User: The target is a STAS/SEC14 domain-containing protein from a BD1-7 clade bacterium.

Target sequence: MLVKIDLGIADNLAYSWSGRISEDDMLRVLTDIRNATADDRKISFYQEIHSFDGIELDALVEKIRLLFDISIRHFKTIVLVTDKKWMHKLALIEDRLFQNVSIQCFSSDKKADAHAFIKAQ

Starting nanobody, numbered sequentially: QVQLQESGGGLVQPGGSLRLSCTASESILSLSIMGWYRQISGKERELVARIFIADSGTDYSDSVKGRFTITRDNTKNTVYLQMNSLKRGDTAVYYCNAVRSILLFLDEIWGQGTQVTVSS

Folding the sequences together gives this model.
């Protein structure tokens, strides 16, 4: 289940994910990103993951990411809020891999810190 | 789409060993995490082991530490689970799992599962 969040920040997209993530959910997010990054504008991106039951394997997400010109140049900041330790490690790995994008993960009890971090960017 | 094919399950006596294999339909270097979960009858699916592709870091559940080892062979696009000193409590369906992540956009892939039965 996907819920869009308004953090009150310019050039920002924010979402809350729970349970299984559908193809339609992913298409909505990718469409929002394309629209928000038109003309090579940069955005900040915020996600909360409350529970994660996987993503549908027949989703078009992989093909759309490859076919869309959605790349690291369109993001200045990516924030993830989750209690899954493996996602925290993945964020650290990707922050090192993708230069010029600030990628940071926060535990759910640090949600206010996550909001403050993304606002300061 | 990436597909995962498991093999190596079967029947083994307590104290015995098995090696599970999981072969991806694409290069595993394009994946972020590969691993194994298991479902013991009547229980929820639980982590057994995972390997982070970028740095070869591993995680194991406490119940298998010291007995199970996850490894990979990039040239065969395969991840292995070596299971030693098997106990009756290790009886489960074992599932291969992979995560692909680009900028924390996550894609998760599951295999069909392979039965491991530890019985005398």
């Amino acid at each position: 289940m996907l819920v869009k969040i308004d953090l009150g920040i310019a050039d920002n997209l924010a979402y809350s994910w729970s349970g299984r993530i559908s193809e339609d959910d992913m298409l909505r997010v990718l469409t929002d990103i394309r629209n928000a990054t038109a003309d090579d504008r940069k955005i900040s991106f915020y996600q909360e993951i409350h529970s994660f039951d996987g993503i549908e394997l027949d989703a078009l997400v992989e093909k759309i990411r490859l076919l869309f010109d959605i790349s690291i140049r369109h993001f200045k900041t990516i924030v993830l809020v989750t209690d899954k330790k493996w996602m925290h490690k993945l964020a650290l790995i990707e922050d090192r891999l993708f230069q010029n994008v600030s990628i940071q993960c926060f535990s759910s009890d640090k949600k206010a810190d996550a909001h403050a971090f993304i606002k300061a960017q | 789409q990436v597909q995962l094919q498991e093999s190596g399950g079967g029947l083994v006596q307590p104290g015995g060993s098995l090696r599970l294999s999981c072969t991806a339909s694409e290069s595993i270097l394009s994946l972020s995490i590969m691993g194994w979960y298991r479902q013991i009858s009547g229980k929820e699916r639980e982590l057994v082991a995972r390997i982070f592709i970028a740095d070869s870091g591993t995680d194991y559940s406490d119940s298998v530490k010291g007995r199970f080892t996850i490894t990979r062979d990039n040239t065969k696009n395969t991840v292995y689970l070596q299971m030693n000193s098997l106990k009756r409590g290790d009886t489960a369906v074992y599932y291969c799992n992979a995560v692909r992540s680009i900028l924390l956009f996550l894609d998760e892939i599951w295999g069909q599962g392979t039965q491991v039965t530890v019985s005398s």

Advisor: All structures and outcomes here are computational predictions, untested by experiment.

User: What about G to D at position 57 and D to L at position 107?

Advisor: The old residues only graze target K89 and I55, respectively. Predicted binding is essentially unchanged, so the parent stays. D57 forms a salt bridge with target K89 and L107 meets target I55 and V61, without evident benefit.

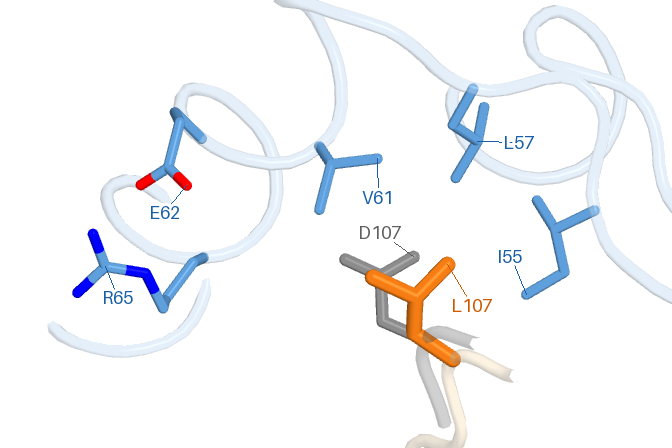
D to L at position 107 (old side chain gray, new orange), with target I55, V61 and R65 in blue. In every panel, a dashed line is a polar contact in that particular model; a bond that most other predictions lack is treated as absent in the text.

User: F to Q at position 52, L to D at 104 and E to T at 108?

Advisor: Binder F52 touches target W86, K89 and I93; L104 sits among target L80, L90, A91 and I103; E108 meets target F52. Predicted affinity is far lower, with no reliable pose. Burying aspartate in a hydrophobic pocket is one plausible cost.

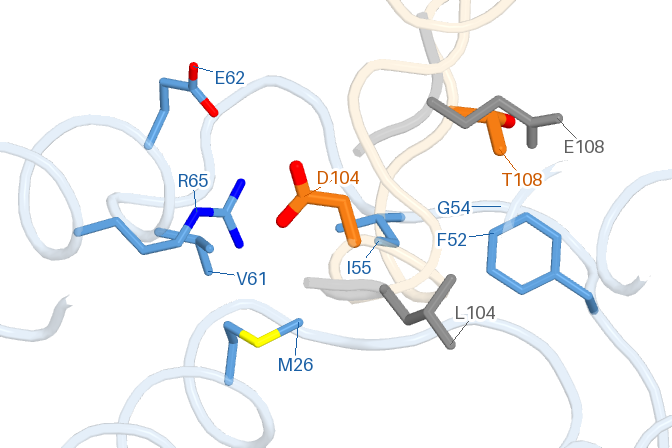
L to D at 104 and E to T at 108, overlaid on the parent's pose, with target F52 and I55.

User: F to I at position 52, S to G at 101 and L to F at 104?

Advisor: Besides the packing at 52 and 104, this affects S101's hydrogen bond to target E94. The variant is predicted to destabilize the complex greatly. Its placement is uncertain, so contacts cannot explain why.

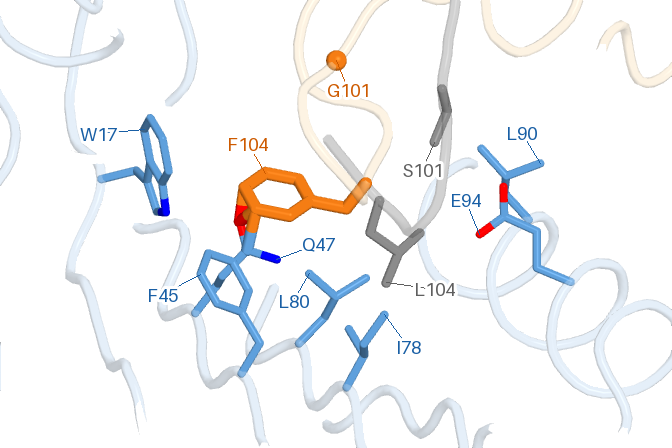
L to F at 104 and S to G at 101, with target L80, L90 and E94.

User: S to D at position 56, V to I at 99 and L to G at 106?

Advisor: S56 has no steady partner, V99 touches target W86, and L106 contacts target F52, W86 and M87. The result is a large predicted loss. I99 keeps its contact, but G106 merely brushes target I55, suggesting that lost packing hurts.

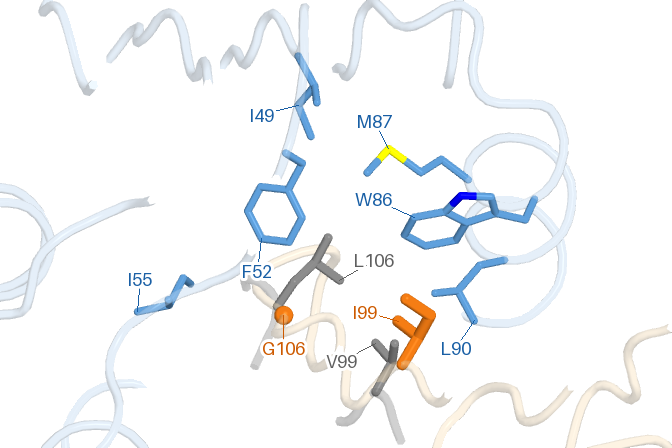
L to G at 106 and V to I at 99, with target W86 and M87.

User: F to Y at position 52 and L to F at 106?

Advisor: Both old residues flank target W86. Predicted binding is stronger, and this becomes the parent. Y52 keeps the same partners, while F106 reaches target I49, L80, W86, M87 and L90. Fuller hydrophobic packing may help, though neither change is isolated.

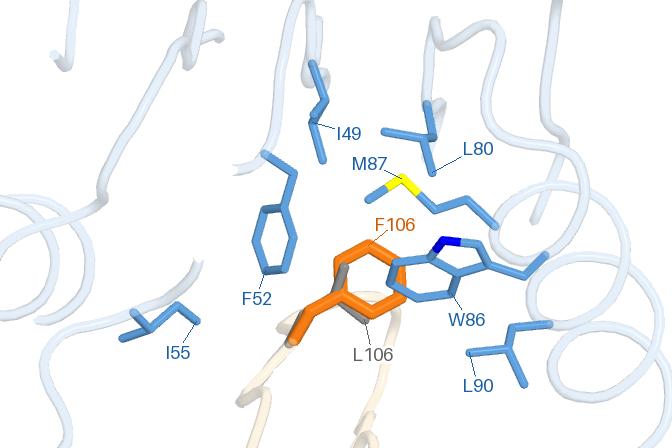
L to F at 106, with target I49, L80 and W86.

User: I to A at position 33, Y to I at 52 and D to L at 107?

Advisor: Binder I33 touches target W86 and L90, and Y52 covers target W86, K89 and I93. D107 now forms a salt bridge with target R65. The combination is computed to be unfavorable. A33 loses contact, I52 reaches only target L90, and L107 trades the bridge for target I55. The smaller residues probably leave the W86 helix poorly covered.

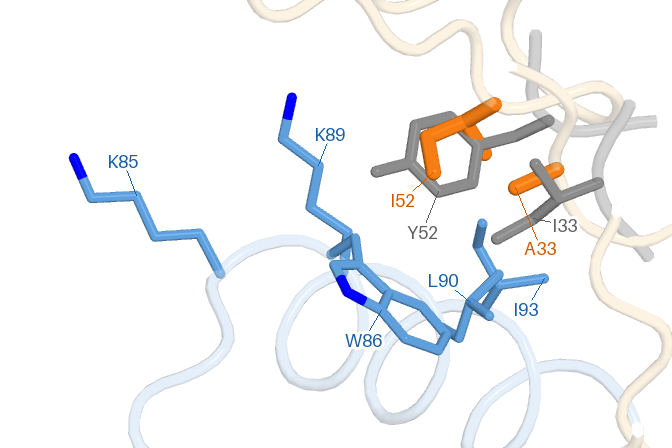
Y to I at 52 and I to A at 33, with target W86 and L90.

User: S to F at position 32, I to M at 33 and A to D at 54?

Advisor: Binder S32 and I33 meet target L90, and A54 touches target I93. Predicted binding is much weaker. F32 gains target K89 and I93, but M33 keeps only W86, and binder D55 loses its salt bridge to K89. Crowding, or charge beside hydrophobic I93, could be responsible.

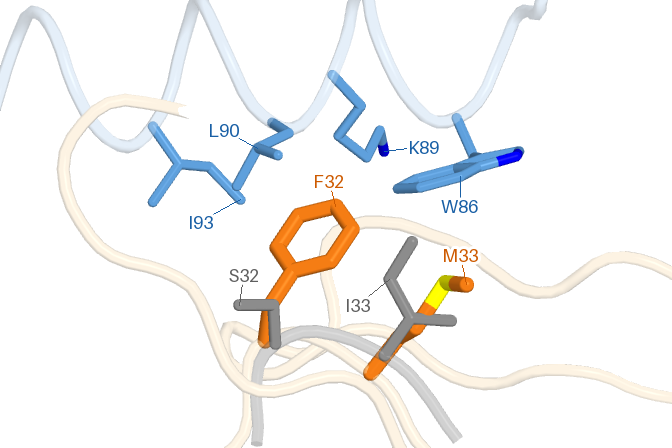
S to F at 32 and I to M at 33, with target K89, L90 and I93.

User: I to A at position 33 and F to L at 106?

Advisor: Both old residues contact target W86 and L90. Predicted affinity is lower. A33 again loses its partners, and L106 retains only target W86 and M87, so thinner packing is the likely cause.

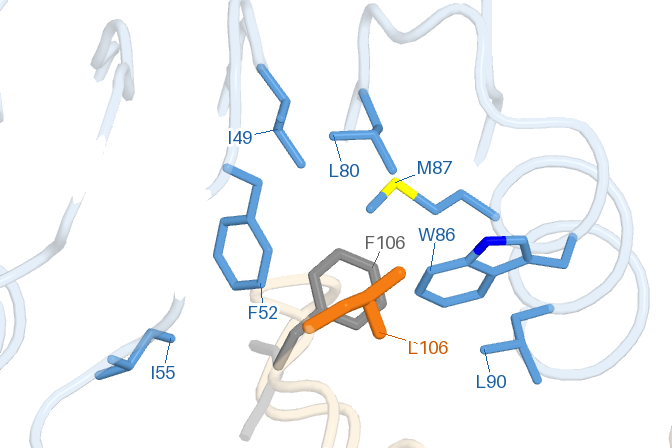
F to L at 106, with target L80, W86 and M87.

User: R to H at position 50 and S to A at 101?

Advisor: R50 rests on target W86, and S101 hydrogen-bonds to target E94. This pair gives a predicted loss. H50 still touches W86, but alanine lacks the hydroxyl for bonding to E94, which may contribute.

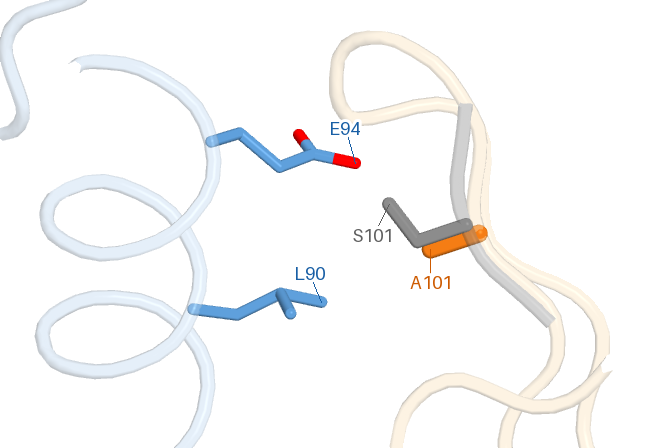
S to A at 101, with target L90 and E94.

User: R to L at position 50 and Y to N at 52?

Advisor: Both parent residues lie against target W86. The changes are computed to be strongly unfavorable, leaving no dependable pose. Shorter side chains may cover that tryptophan inadequately.

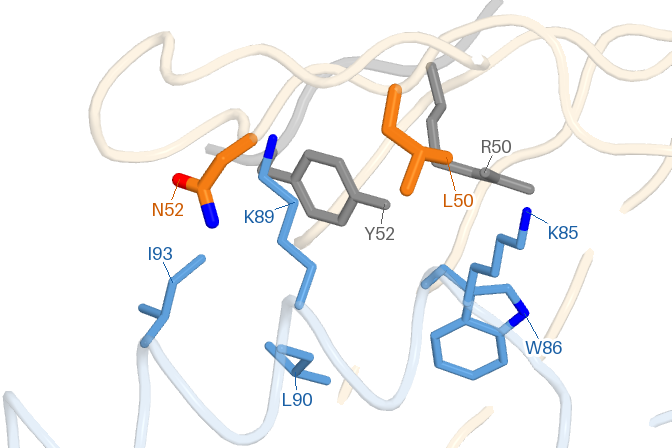
Y to N at 52 and R to L at 50, with target W86, K89 and I93.

User: Y to H at position 52 and F to V at 105?

Advisor: Y52 lies along the target's W86 helix, and F105 contacts target I33, F45 and F75. Predicted affinity is much lower, and the binding arrangement is unresolved. Valine may underfill the space that phenylalanine occupies.

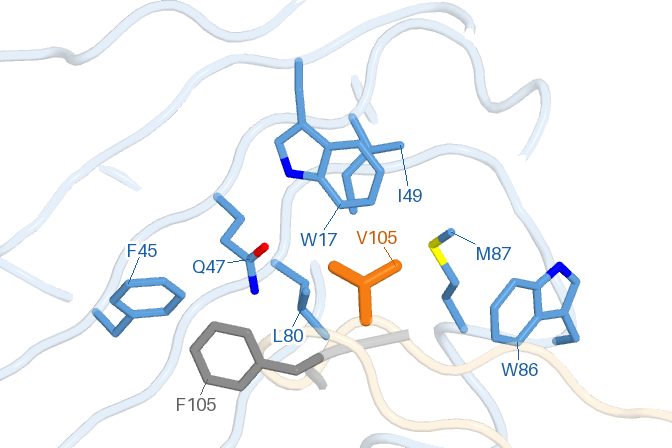
F to V at 105, with target F45 and Q47.

User: Y to M at position 52 and F to Y at 106?

Advisor: Y52 and F106 share target W86, with F106 also reaching target I49 and L80. The variant is predicted to destabilize the complex. The pose shifts, M52 leaves W86, and Y106 loses I49 and L80, perhaps because its hydroxyl suits that nonpolar recess poorly.

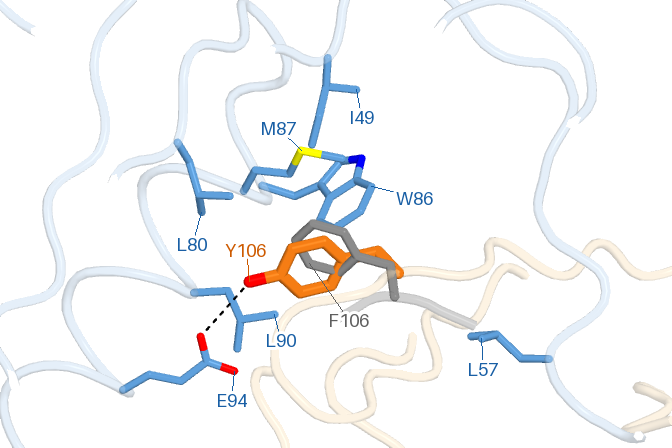
F to Y at 106, with target I49, L80 and W86.

User: I to N at position 102, L to T at 104 and D to L at 107?

Advisor: I102 grazes target E94, L104 contacts target L80, A91 and I103, and D107 pairs with target R65. Together they yield a predicted gain and become the parent. In a shifted pose, N102 hydrogen-bonds to target D69 and the F68 backbone, T104 meets target F45, F75 and I78, and L107 makes only light contact. The new hydrogen bonds may favor this reseated CDR3 loop.

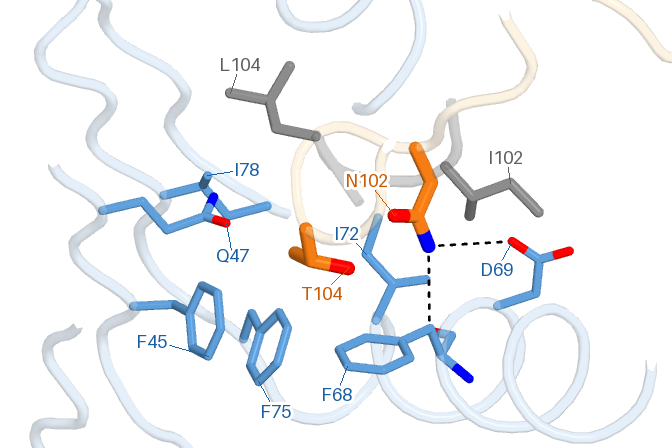
L to T at 104 and I to N at 102, with target F45, F68 and D69.

User: D to L at position 59 and L to W at 103?

Advisor: D59 now forms a salt bridge with target K89, and L103 nestles among target L80, L90 and I103. Predicted binding is far weaker, without a trustworthy pose. Either the lost charge pair or tryptophan's bulk could explain it.

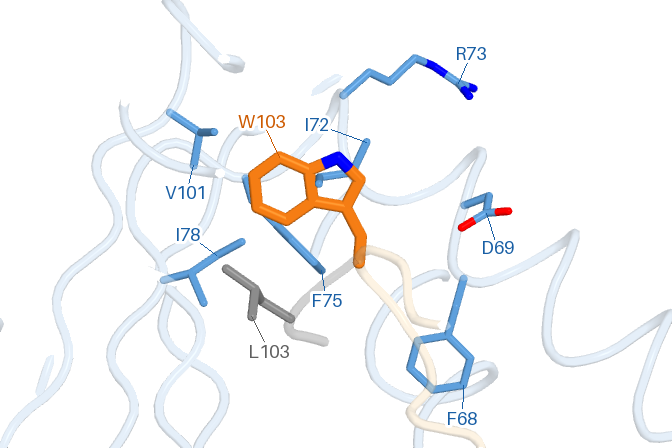
L to W at 103, overlaid on the parent's pose, with target I72, F75 and I78.

User: R to H at position 100, T to A at 104 and F to S at 106?

Advisor: R100 pairs with target E62, T104 touches target F45, F75 and I78, and F106 fills the recess beside target W86. These changes are computed to be unfavorable. H100 loses the salt bridge, A104 loses I78, and S106 keeps only W86, plausibly too much to give up at once.

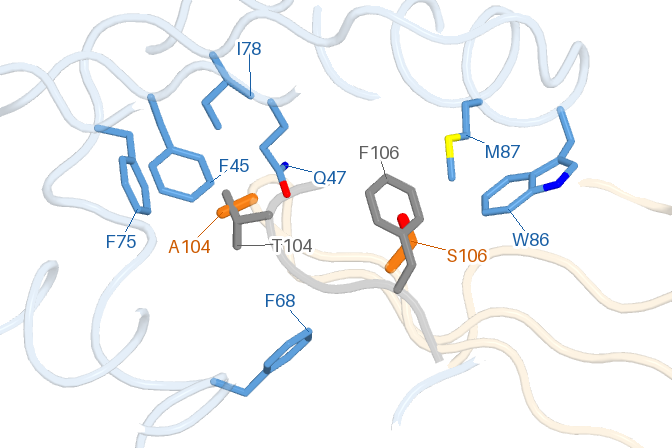
F to S at 106 and T to A at 104, with target I78 and W86.

User: T to L at position 104, F to H at 106 and E to S at 108?

Advisor: T104 and F106 have the partners just described, while E108 skims target F52 and W86. The variant is predicted to stabilize the complex and becomes the parent. L104 adds target I70 and a backbone hydrogen bond to target Q47. H106 packs less than phenylalanine, but it and S108 form backbone hydrogen bonds with target I55, which may compensate.

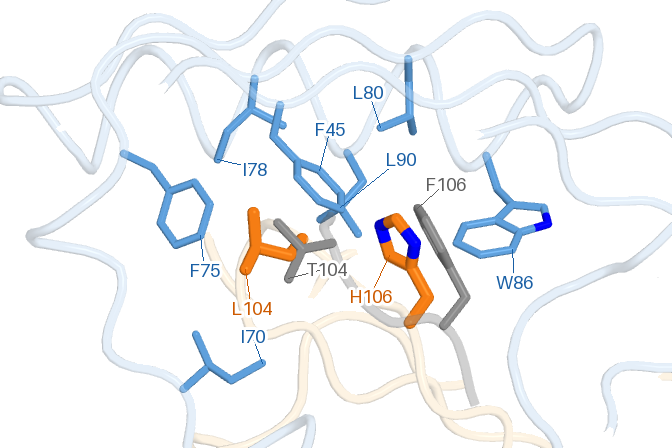
F to H at 106 and T to L at 104, with target F45, I70 and W86.

User: Y to D at position 52, S to Y at 101 and L to E at 104?

Advisor: Y52 covers target W86, S101 bonds to target E94, and L104 sits among target F45, I70, F75 and I78. The predicted loss is large, and no credible pose emerges. Two acids facing largely hydrophobic surfaces are likely culprits.

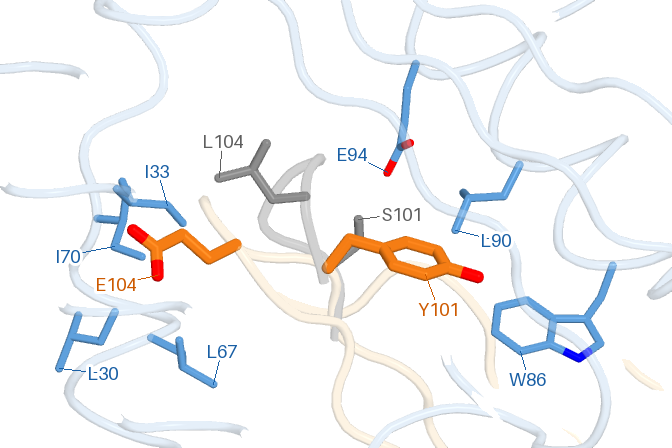
L to E at 104 and S to Y at 101, overlaid on the parent's pose, with target I70 and E94.

User: Which design is best overall, and what does this target want?

Advisor: The last parent, with far higher predicted affinity than the start, is: QVQLQESGGGLVQPGGSLRLSCTASESILSLSIMGWYRQISGKERELVARIYIADSGTDYSDSVKGRFTITRDNTKNTVYLQMNSLKRGDTAVYYCNAVRSNLLFHLSIWGQGTQVTVSS

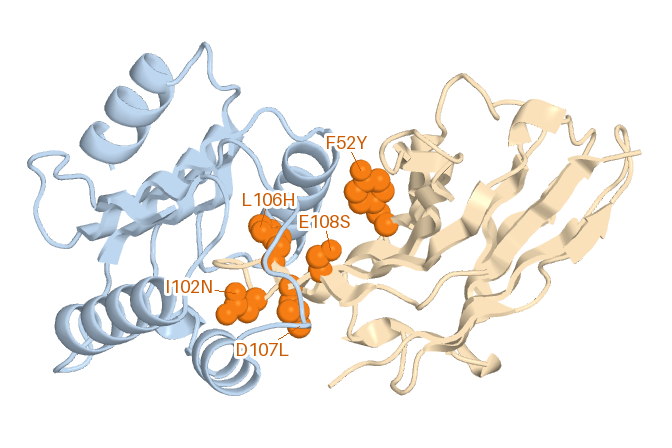
The final complex, target pale blue and binder pale orange, with side chains differing from the start as orange spheres.

It carries Y52, N102, H106, L107 and S108. The predictions favor a hydrophobic CDR3 core: L103 against target I72 and F98, L104 against target F45 and F75, F105 against target V29 and I33, and L107 against target L57 and I64. They also favor covering target W86 with binder I33, R50 and phenylalanine or tyrosine at 52.

Polar partners border this core: S101 for target E94, N102 for the target backbone near F68, and acidic D55 and D59 for target R96, K85 and K89. Positions 106 and 108 pair with target I55 through their backbones.

The predictions argue against acids or phenylalanine at 104, tryptophan at 103, small residues at 33, 105 or 106, and other replacements tried at 52. Because changes always come in groups, each individual preference remains an inference.